# Antibody variants against a DUF4031 domain-containing protein

The antibody Fv covered a largely helical face of a DUF4031 domain-containing protein, together with a connecting loop and several charged side chains. All structures and binding outcomes here were computed rather than measured.

Target sequence: MTVYIDPPTWPGHGRMWSHLVSDVSFEELHAFAASIGCPLRAFERDHYDVPEARYADAVRAGAREVGSKEIVRRITEAGLRRPKGRPAPPDVGRSALP

Starting antibody: VH: QVQLQESGPGLVKPSETLSLTCTVSGGSVSSSDDTWGWIRQPPGKGLEWIGSILGGEIPLYNPSLKSRVTISVDTSKNQFSLKMNSMTAADTAVYYCARGRVWDDESPESGSGKGLDYWGQGTLVTVSS VL: QSALTQPPSVSGAPGQRVAISCTGSSAKIGLIHFVHWYQQLPRTAPKLLIYGGSNRPSGVPDRFSGSQSGTSASLVITGLQPEDEADYFCQSFDRSIIATVFGTGTKVTVL

Predicted starting complex, target first:
Amino acid sequence: MTVYIDPPTWPGHGRMWSHLVSDVSFEELHAFAASIGCPLRAFERDHYDVPEARYADAVRAGAREVGSKEIVRRITEAGLRRPKGRPAPPDVGRSALP
Amino acid sequence: QVQLQESGPGLVKPSETLSLTCTVSGGSVSSSDDTWGWIRQPPGKGLEWIGSILGGEIPLYNPSLKSRVTISVDTSKNQFSLKMNSMTAADTAVYYCARGRVWDDESPESGSGKGLDYWGQGTLVTVSS
Amino acid sequence: QSALTQPPSVSGAPGQRVAISCTGSSAKIGLIHFVHWYQQLPRTAPKLLIYGGSNRPSGVPDRFSGSQSGTSASLVITGLQPEDEADYFCQSFDRSIIATVFGTGTKVTVL
Repeated sequence: MTVYIDPPTWPGHGRMWSHLVSDVSFEELHAFAASIGCPLRAFERDHYDVPEARYADAVRAGAREVGSKEIVRRITEAGLRRPKGRPAPPDVGRSALP
Repeated sequence: QVQLQESGPGLVKPSETLSLTCTVSGGSVSSSDDTWGWIRQPPGKGLEWIGSILGGEIPLYNPSLKSRVTISVDTSKNQFSLKMNSMTAADTAVYYCARGRVWDDESPESGSGKGLDYWGQGTLVTVSS
Repeated sequence: QSALTQPPSVSGAPGQRVAISCTGSSAKIGLIHFVHWYQQLPRTAPKLLIYGGSNRPSGVPDRFSGSQSGTSASLVITGLQPEDEADYFCQSFDRSIIATVFGTGTKVTVL
């Protein structure tokens, strides 16, 4: 189990949001997100933003529910953390979106 | 009202590279809301997903084919393409392009995307010496 | 080979109910991820019939319904009609190989 999601407690655009991450690879994250219908525009550097209305879909598809601090810890330890303002490494799925 | 049309050669020699193009109308290959895929079907058999390109940017490939497949986009022609190296008789199939669509923002009810909702008519590719 | 198993064929008389199962492999693949269903009429491209387990796209008759539970999904056709004679494929996501997979396919025959 390598995909994680935190509770939808982050406000934005009139909705509440979760962060969806992989501690294995961005390839796994993109494939999992696509399988539950996440648009690529929801990808932000190292995670997908998942609206509250879709949180249950992610959990049903196998995302492990964890806290936000654990999200950051896991992707940092995997070398996948991409803090705001830091460019993505050349070998990661590059997009104009993050 | 999206329409997809495959184009490319119907005959490929063994060991050669297949090159197919899908022309999209009524939508944009670069839309971040869409996934563009290639699927094949050997005559009389089932469907096999070859790969997809998310939002016109991020390719995902079937692991069993990944070493010899490339999917790319030409936004100026509104097309996406499949290249498959080292073709063999086992690769003889009808090749389809298709669109997958994401969550409907205006109906935020539960749903896992909309599946592959538009397909091309398919093109038969025969691998023969 | 596909990780999703379907019966090779099912049949029914006009007006009857048929059901098609789509079952994940038992050993390594746990849950059936959200399942889509496709109808393929002879010599045509597949057509999306059911998405996300149970949702019908616009234009699909309500005699087609889908459900899923655990490691299995089902497509049900009620009021079977001659034009329903086709091949039917399920489709899901296999997390263990990080791939989209299709079921083995089911031929529906209308008697």

Heavy- and light-chain residues carry the prefixes H: and L:, target residues have none, and numbering is sequential along each chain. Each variant was compared with the template, the best design up to that point.

## The light-chain loops and CDR-H3

The CDR-L1 mutation L:I32G left computed binding essentially unchanged. The isoleucine had made no lasting contact, and the glycine only grazed R60 and A61. Elsewhere, a new H:E106 salt bridge with R15 accompanied the loss of two H:W103 contacts. The starting design remained the template.

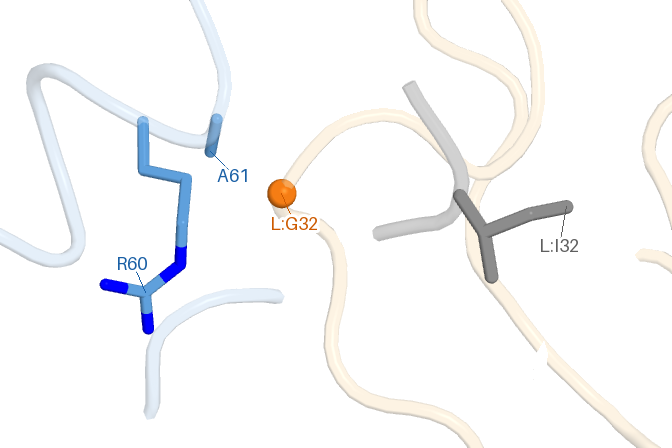
L:I32G near R60 and A61, with the old binder overlaid on the new pose, the old side chain gray, the new residue orange and the target blue. Only one of the repeated predictions is pictured each time, with dashes for its possible hydrogen bonds; the text counts only contacts that most of the models share.

Combining H:W103P in CDR-H3 with L:H33N in CDR-L1 sent computed binding sharply down. The tryptophan had rested on I36 through P39, P51 and R54, and the histidine had contacted F32 and A61 and hydrogen-bonded to S35. No reliable pose emerged. Proline lacks both an aromatic surface and a backbone NH, but either mutation could have been responsible.

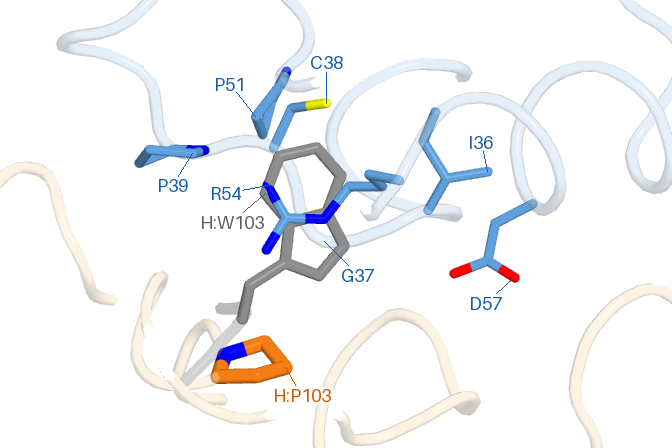
H:W103P beside I36 through P39, P51 and R54.

With L:F93Y in CDR-L3, computed binding went up, and the variant became the template. Both rings packed against A31, F32 and S35. The added hydroxyl may have suited a partly exposed site, although the contacts did not explain the gain.

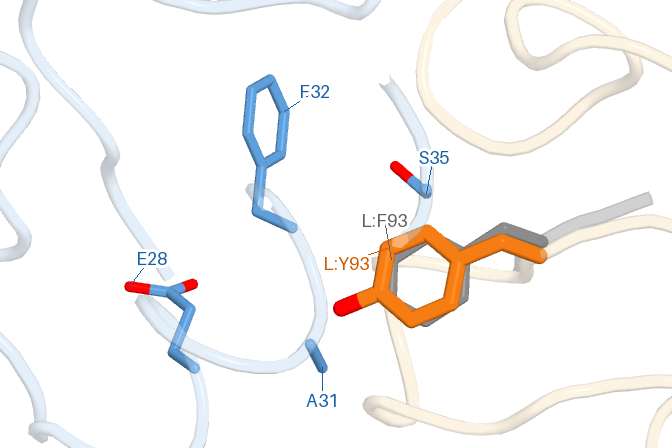
L:F93Y with E28, A31, F32 and S35.

The pair H:W103Q and L:I98Y brought a steep fall in computed binding. In the template, H:W103 lay against P39 and R54, and L:I98 of CDR-L3 against M1, E27 and E28. The variant could not be placed with confidence, perhaps through lost ring packing, crowding by the tyrosine, or both.

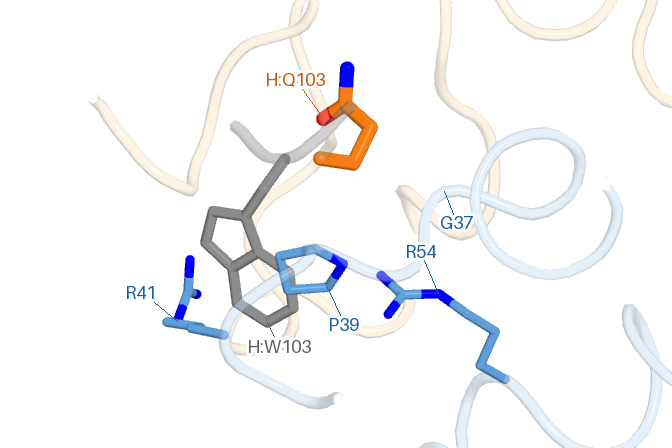
H:W103Q near G37, P39, R41 and R54.

Computed binding also went far down with H:G115A in CDR-H3 and L:I32E. The glycine had no persistent contact and the isoleucine only brushed R60, so lost contacts hardly accounted for the absence of a dependable pose. Altered loop shape or the added charge might have contributed.

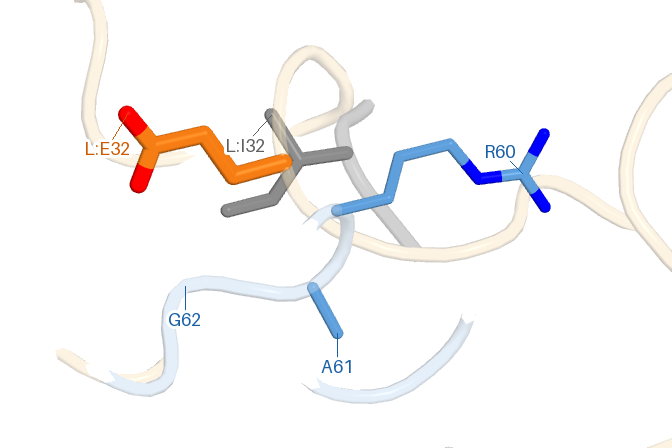
L:I32E near R60, A61 and G62.

## Around the helix bearing A31 and the loop at P39

The CDR-H2 mutation H:L60I lowered computed binding. Both isomers packed on A31, leaving the contacts uninformative. Isoleucine branches closer to the backbone and may have fitted less comfortably.

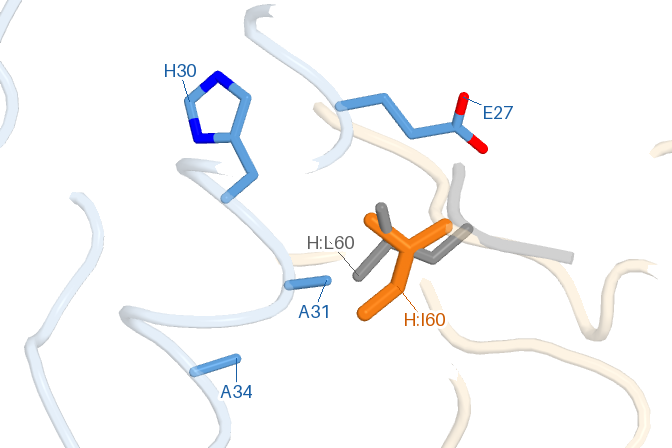
H:L60I facing E27, H30, A31 and A34.

When H:W103E was paired with H:G111K, computed binding dropped heavily. The template's tryptophan had covered P39 and R54, while the glycine, also in CDR-H3, had lightly touched I36, R54 and D57. No convincing pose was found, and the effects of removing the ring and enlarging the glycine could not be separated.

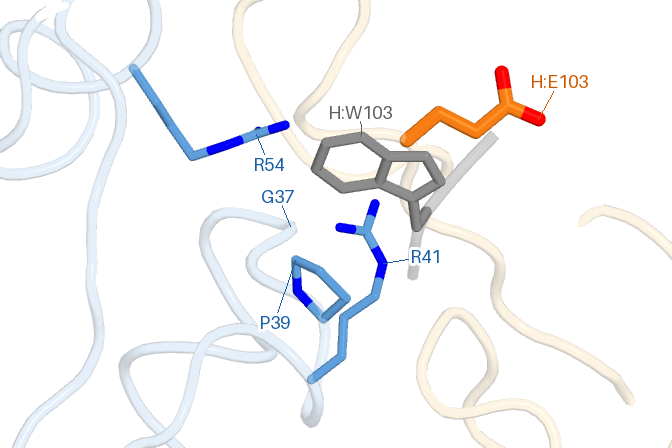
H:W103E near G37, P39, R41 and R54.

H:V102S in CDR-H3 and L:L31G in CDR-L1 together raised computed binding, and both were carried forward. The valine had packed on G37, C38 and P39, whereas the serine touched only P39. The glycine gave up the leucine's marginal contact with R60. Meanwhile, H:L60 gained packing on H30, and H:D105 a backbone hydrogen bond to R15. The smaller residues may have let neighbouring loops settle, but neither was tested alone.

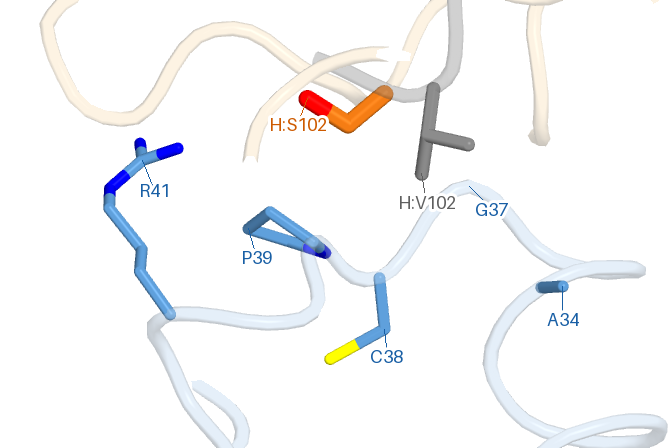
H:V102S beside G37, C38 and P39.

For H:W103E with L:I98N, computed binding went down substantially. The glutamate kept the backbone hydrogen bond with G37 but lost all of the tryptophan's packing on I36 through P39, P51 and R54. The asparagine still touched E28, as the isoleucine had, and H:G113 lost a backbone bond with I36. This suggested that the ring's packing mattered, although the light-chain mutation may have shared in the decline.

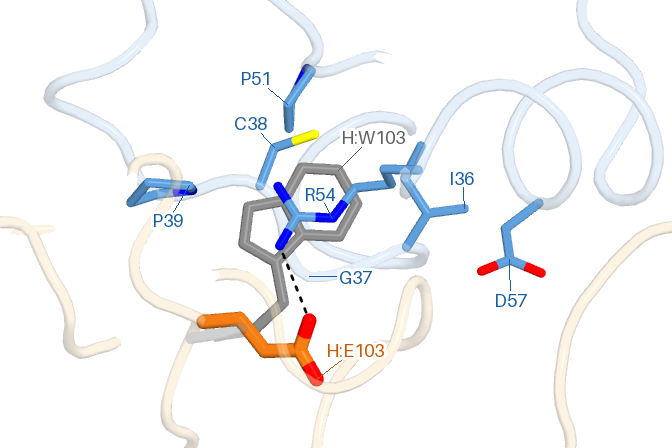
H:W103E with I36 through P39, P51 and R54.

A variant carrying L:F34R in CDR-L1 and the reversion L:Y93F showed reduced computed binding. L:F34 had packed against I36, D57, R60 and A61, but the arginine found no stable partner, possibly disfavored by the like charge of R60. L:F93 kept the tyrosine's contacts. Since the reversion undid an earlier gain, the arginine's own cost remained uncertain.

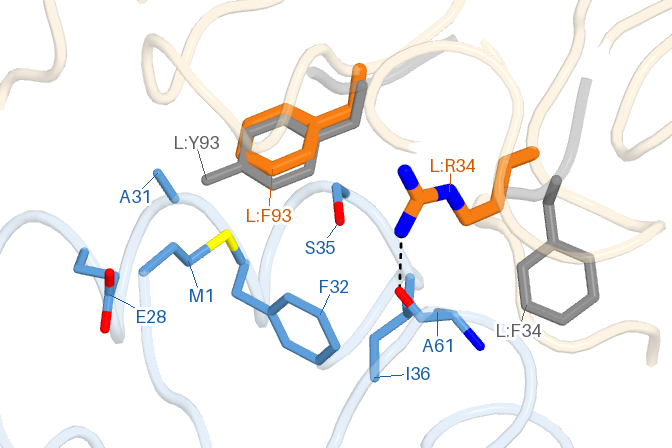
L:Y93F and L:F34R with A31, F32, S35, I36 and A61.

## Heavy-chain contacts near L40, R41 and R15

Computed binding rose with H:S32L in CDR-H1 and H:E106D in CDR-H3, and this variant became the template. The leucine kept the serine's packing on L40 and R41 and its backbone hydrogen bond with L40, and added a backbone bond with R41. The aspartate formed a salt bridge with R15, which the longer glutamate had only skimmed. H:D105 traded its R15 bond for packing on P51, and L:F34 lost contact with I36. Either mutation could have supplied the gain.

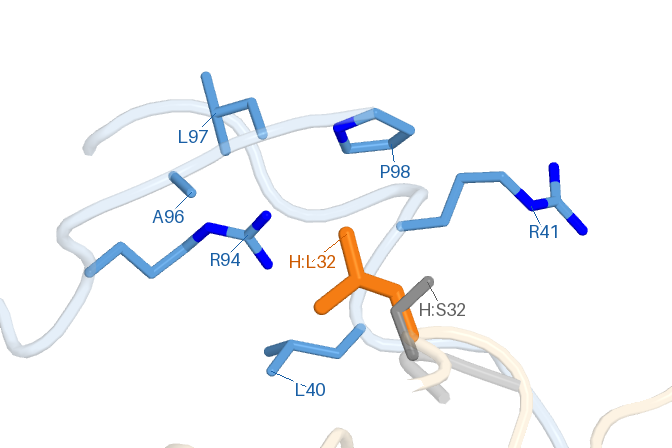
H:S32L beside L40 and R41.

Introducing H:D33H in CDR-H1 and H:L54W in CDR-H2 drove computed binding far down. The histidine touched P39 but gave up the aspartate's salt bridge with R41. Where the leucine had packed on H30 and A34, the tryptophan reached A34 and C38 through L40 and hydrogen-bonded to Y48. H:L60 also lost contact with H30. The new packing apparently did not offset lost charge pairing, added bulk, or both.

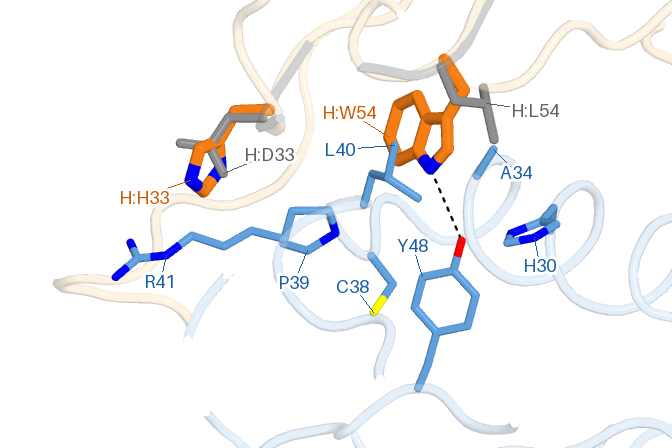
H:L54W and H:D33H with H30, A34, C38 through R41 and Y48.

H:L54W combined with H:D105Y in CDR-H3 decreased computed binding. The tryptophan extended the leucine's contacts to A33, C38 through L40 and Y48. The tyrosine packed on W17, P39, R41, A42 and R94, and hydrogen-bonded to R94, but forfeited the aspartate's salt bridge with R41. The pose shifted, and the H:D106 bridge to R15 also disappeared. Both H:L54W variants removed an acidic partner of R41, so the tryptophan's own effect stayed unresolved.

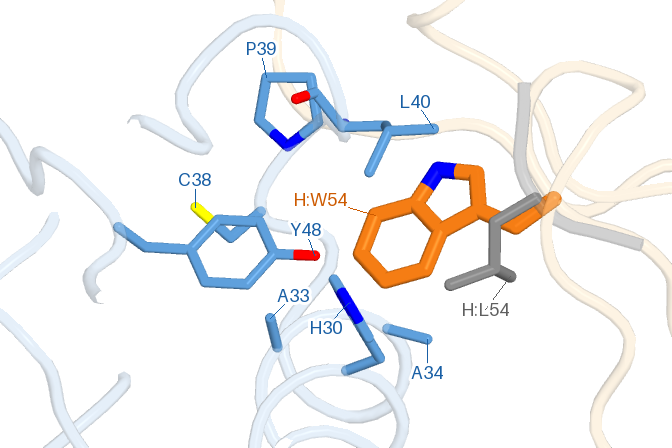
H:L54W with H30, A33, A34, C38 through L40 and Y48.

## Around S35 and R54

H:W103Y made no clear difference to computed binding and was not retained. The tyrosine preserved the G37 backbone bond and all of the tryptophan's packing except that on V50. A smaller aromatic ring therefore seemed sufficient for this patch.

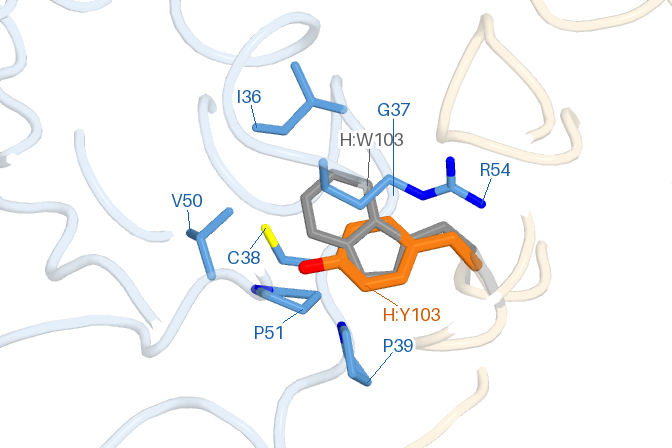
H:W103Y with I36 through P39, V50, P51 and R54.

Computed binding held steady with L:T100Q in CDR-L3, and the template stood. The threonine had no regular contact, and the longer glutamine just reached S35, probably too lightly to matter.

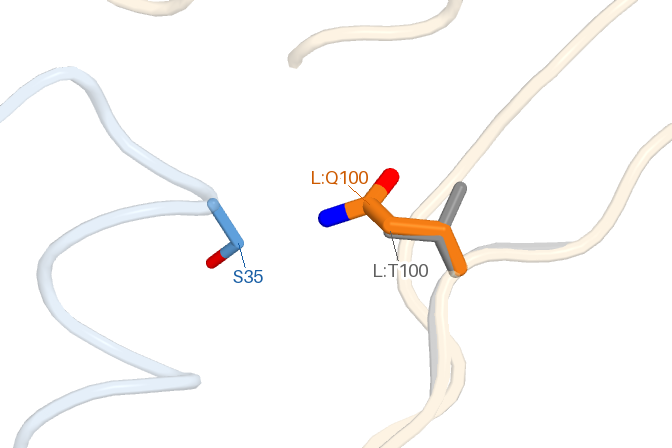
L:T100Q near S35.

After H:S107D in CDR-H3, computed binding stayed about level, leaving the template in place. Both residues bonded to R54 through the backbone, and the new charge formed no salt bridge. H:S110 gained a hydrogen bond to R54 as H:E109 lost one.

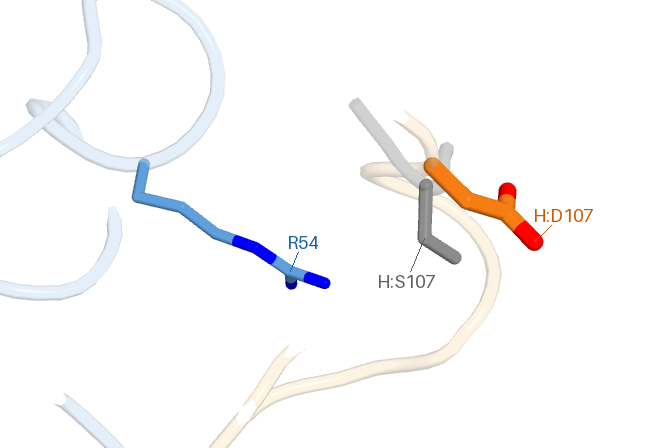
H:S107D beside R54.

## The assembled interface

The best design carried H:S32L, H:V102S, H:E106D, L:L31G and L:F93Y. Its computed binding was far above that of the starting antibody, and its interface was predicted with confidence.

Final antibody: VH: QVQLQESGPGLVKPSETLSLTCTVSGGSVSSLDDTWGWIRQPPGKGLEWIGSILGGEIPLYNPSLKSRVTISVDTSKNQFSLKMNSMTAADTAVYYCARGRSWDDDSPESGSGKGLDYWGQGTLVTVSS VL: QSALTQPPSVSGAPGQRVAISCTGSSAKIGGIHFVHWYQQLPRTAPKLLIYGGSNRPSGVPDRFSGSQSGTSASLVITGLQPEDEADYFCQSYDRSIIATVFGTGTKVTVL

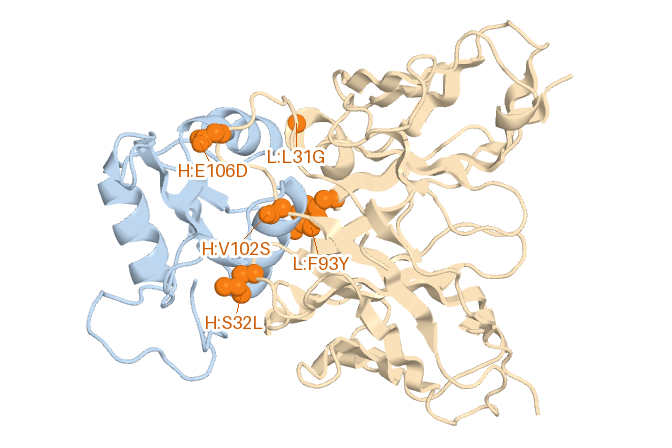
The final complex, with the target pale blue, the binder pale orange and side chains that differ from the start as orange spheres.

The predictions favored an aromatic residue, tryptophan or tyrosine, at H:103, spanning I36 through P39, P51 and R54. Along the helix, they preferred tyrosine to phenylalanine at L:93 and leucine to isoleucine at H:60, with H:L54 and H:I58 providing further hydrophobic packing. The best model placed aspartates at H:33 and H:105 against R41 and at H:106 against R15, while H:K66 paired with E27. H:L32 bonded along the backbone of L40 and R41, and CDR-H3 held R54 through backbone hydrogen bonds. Small residues at H:102 and L:31 were favored as a pair.

The predictions argued against nonaromatic residues at H:103 and against trading the acidic partners of R41 for larger rings, although both lessons came from paired mutations. Extra contacts alone did not ensure higher computed binding, and single changes at L:32, L:100 and H:107 offered no clear benefit.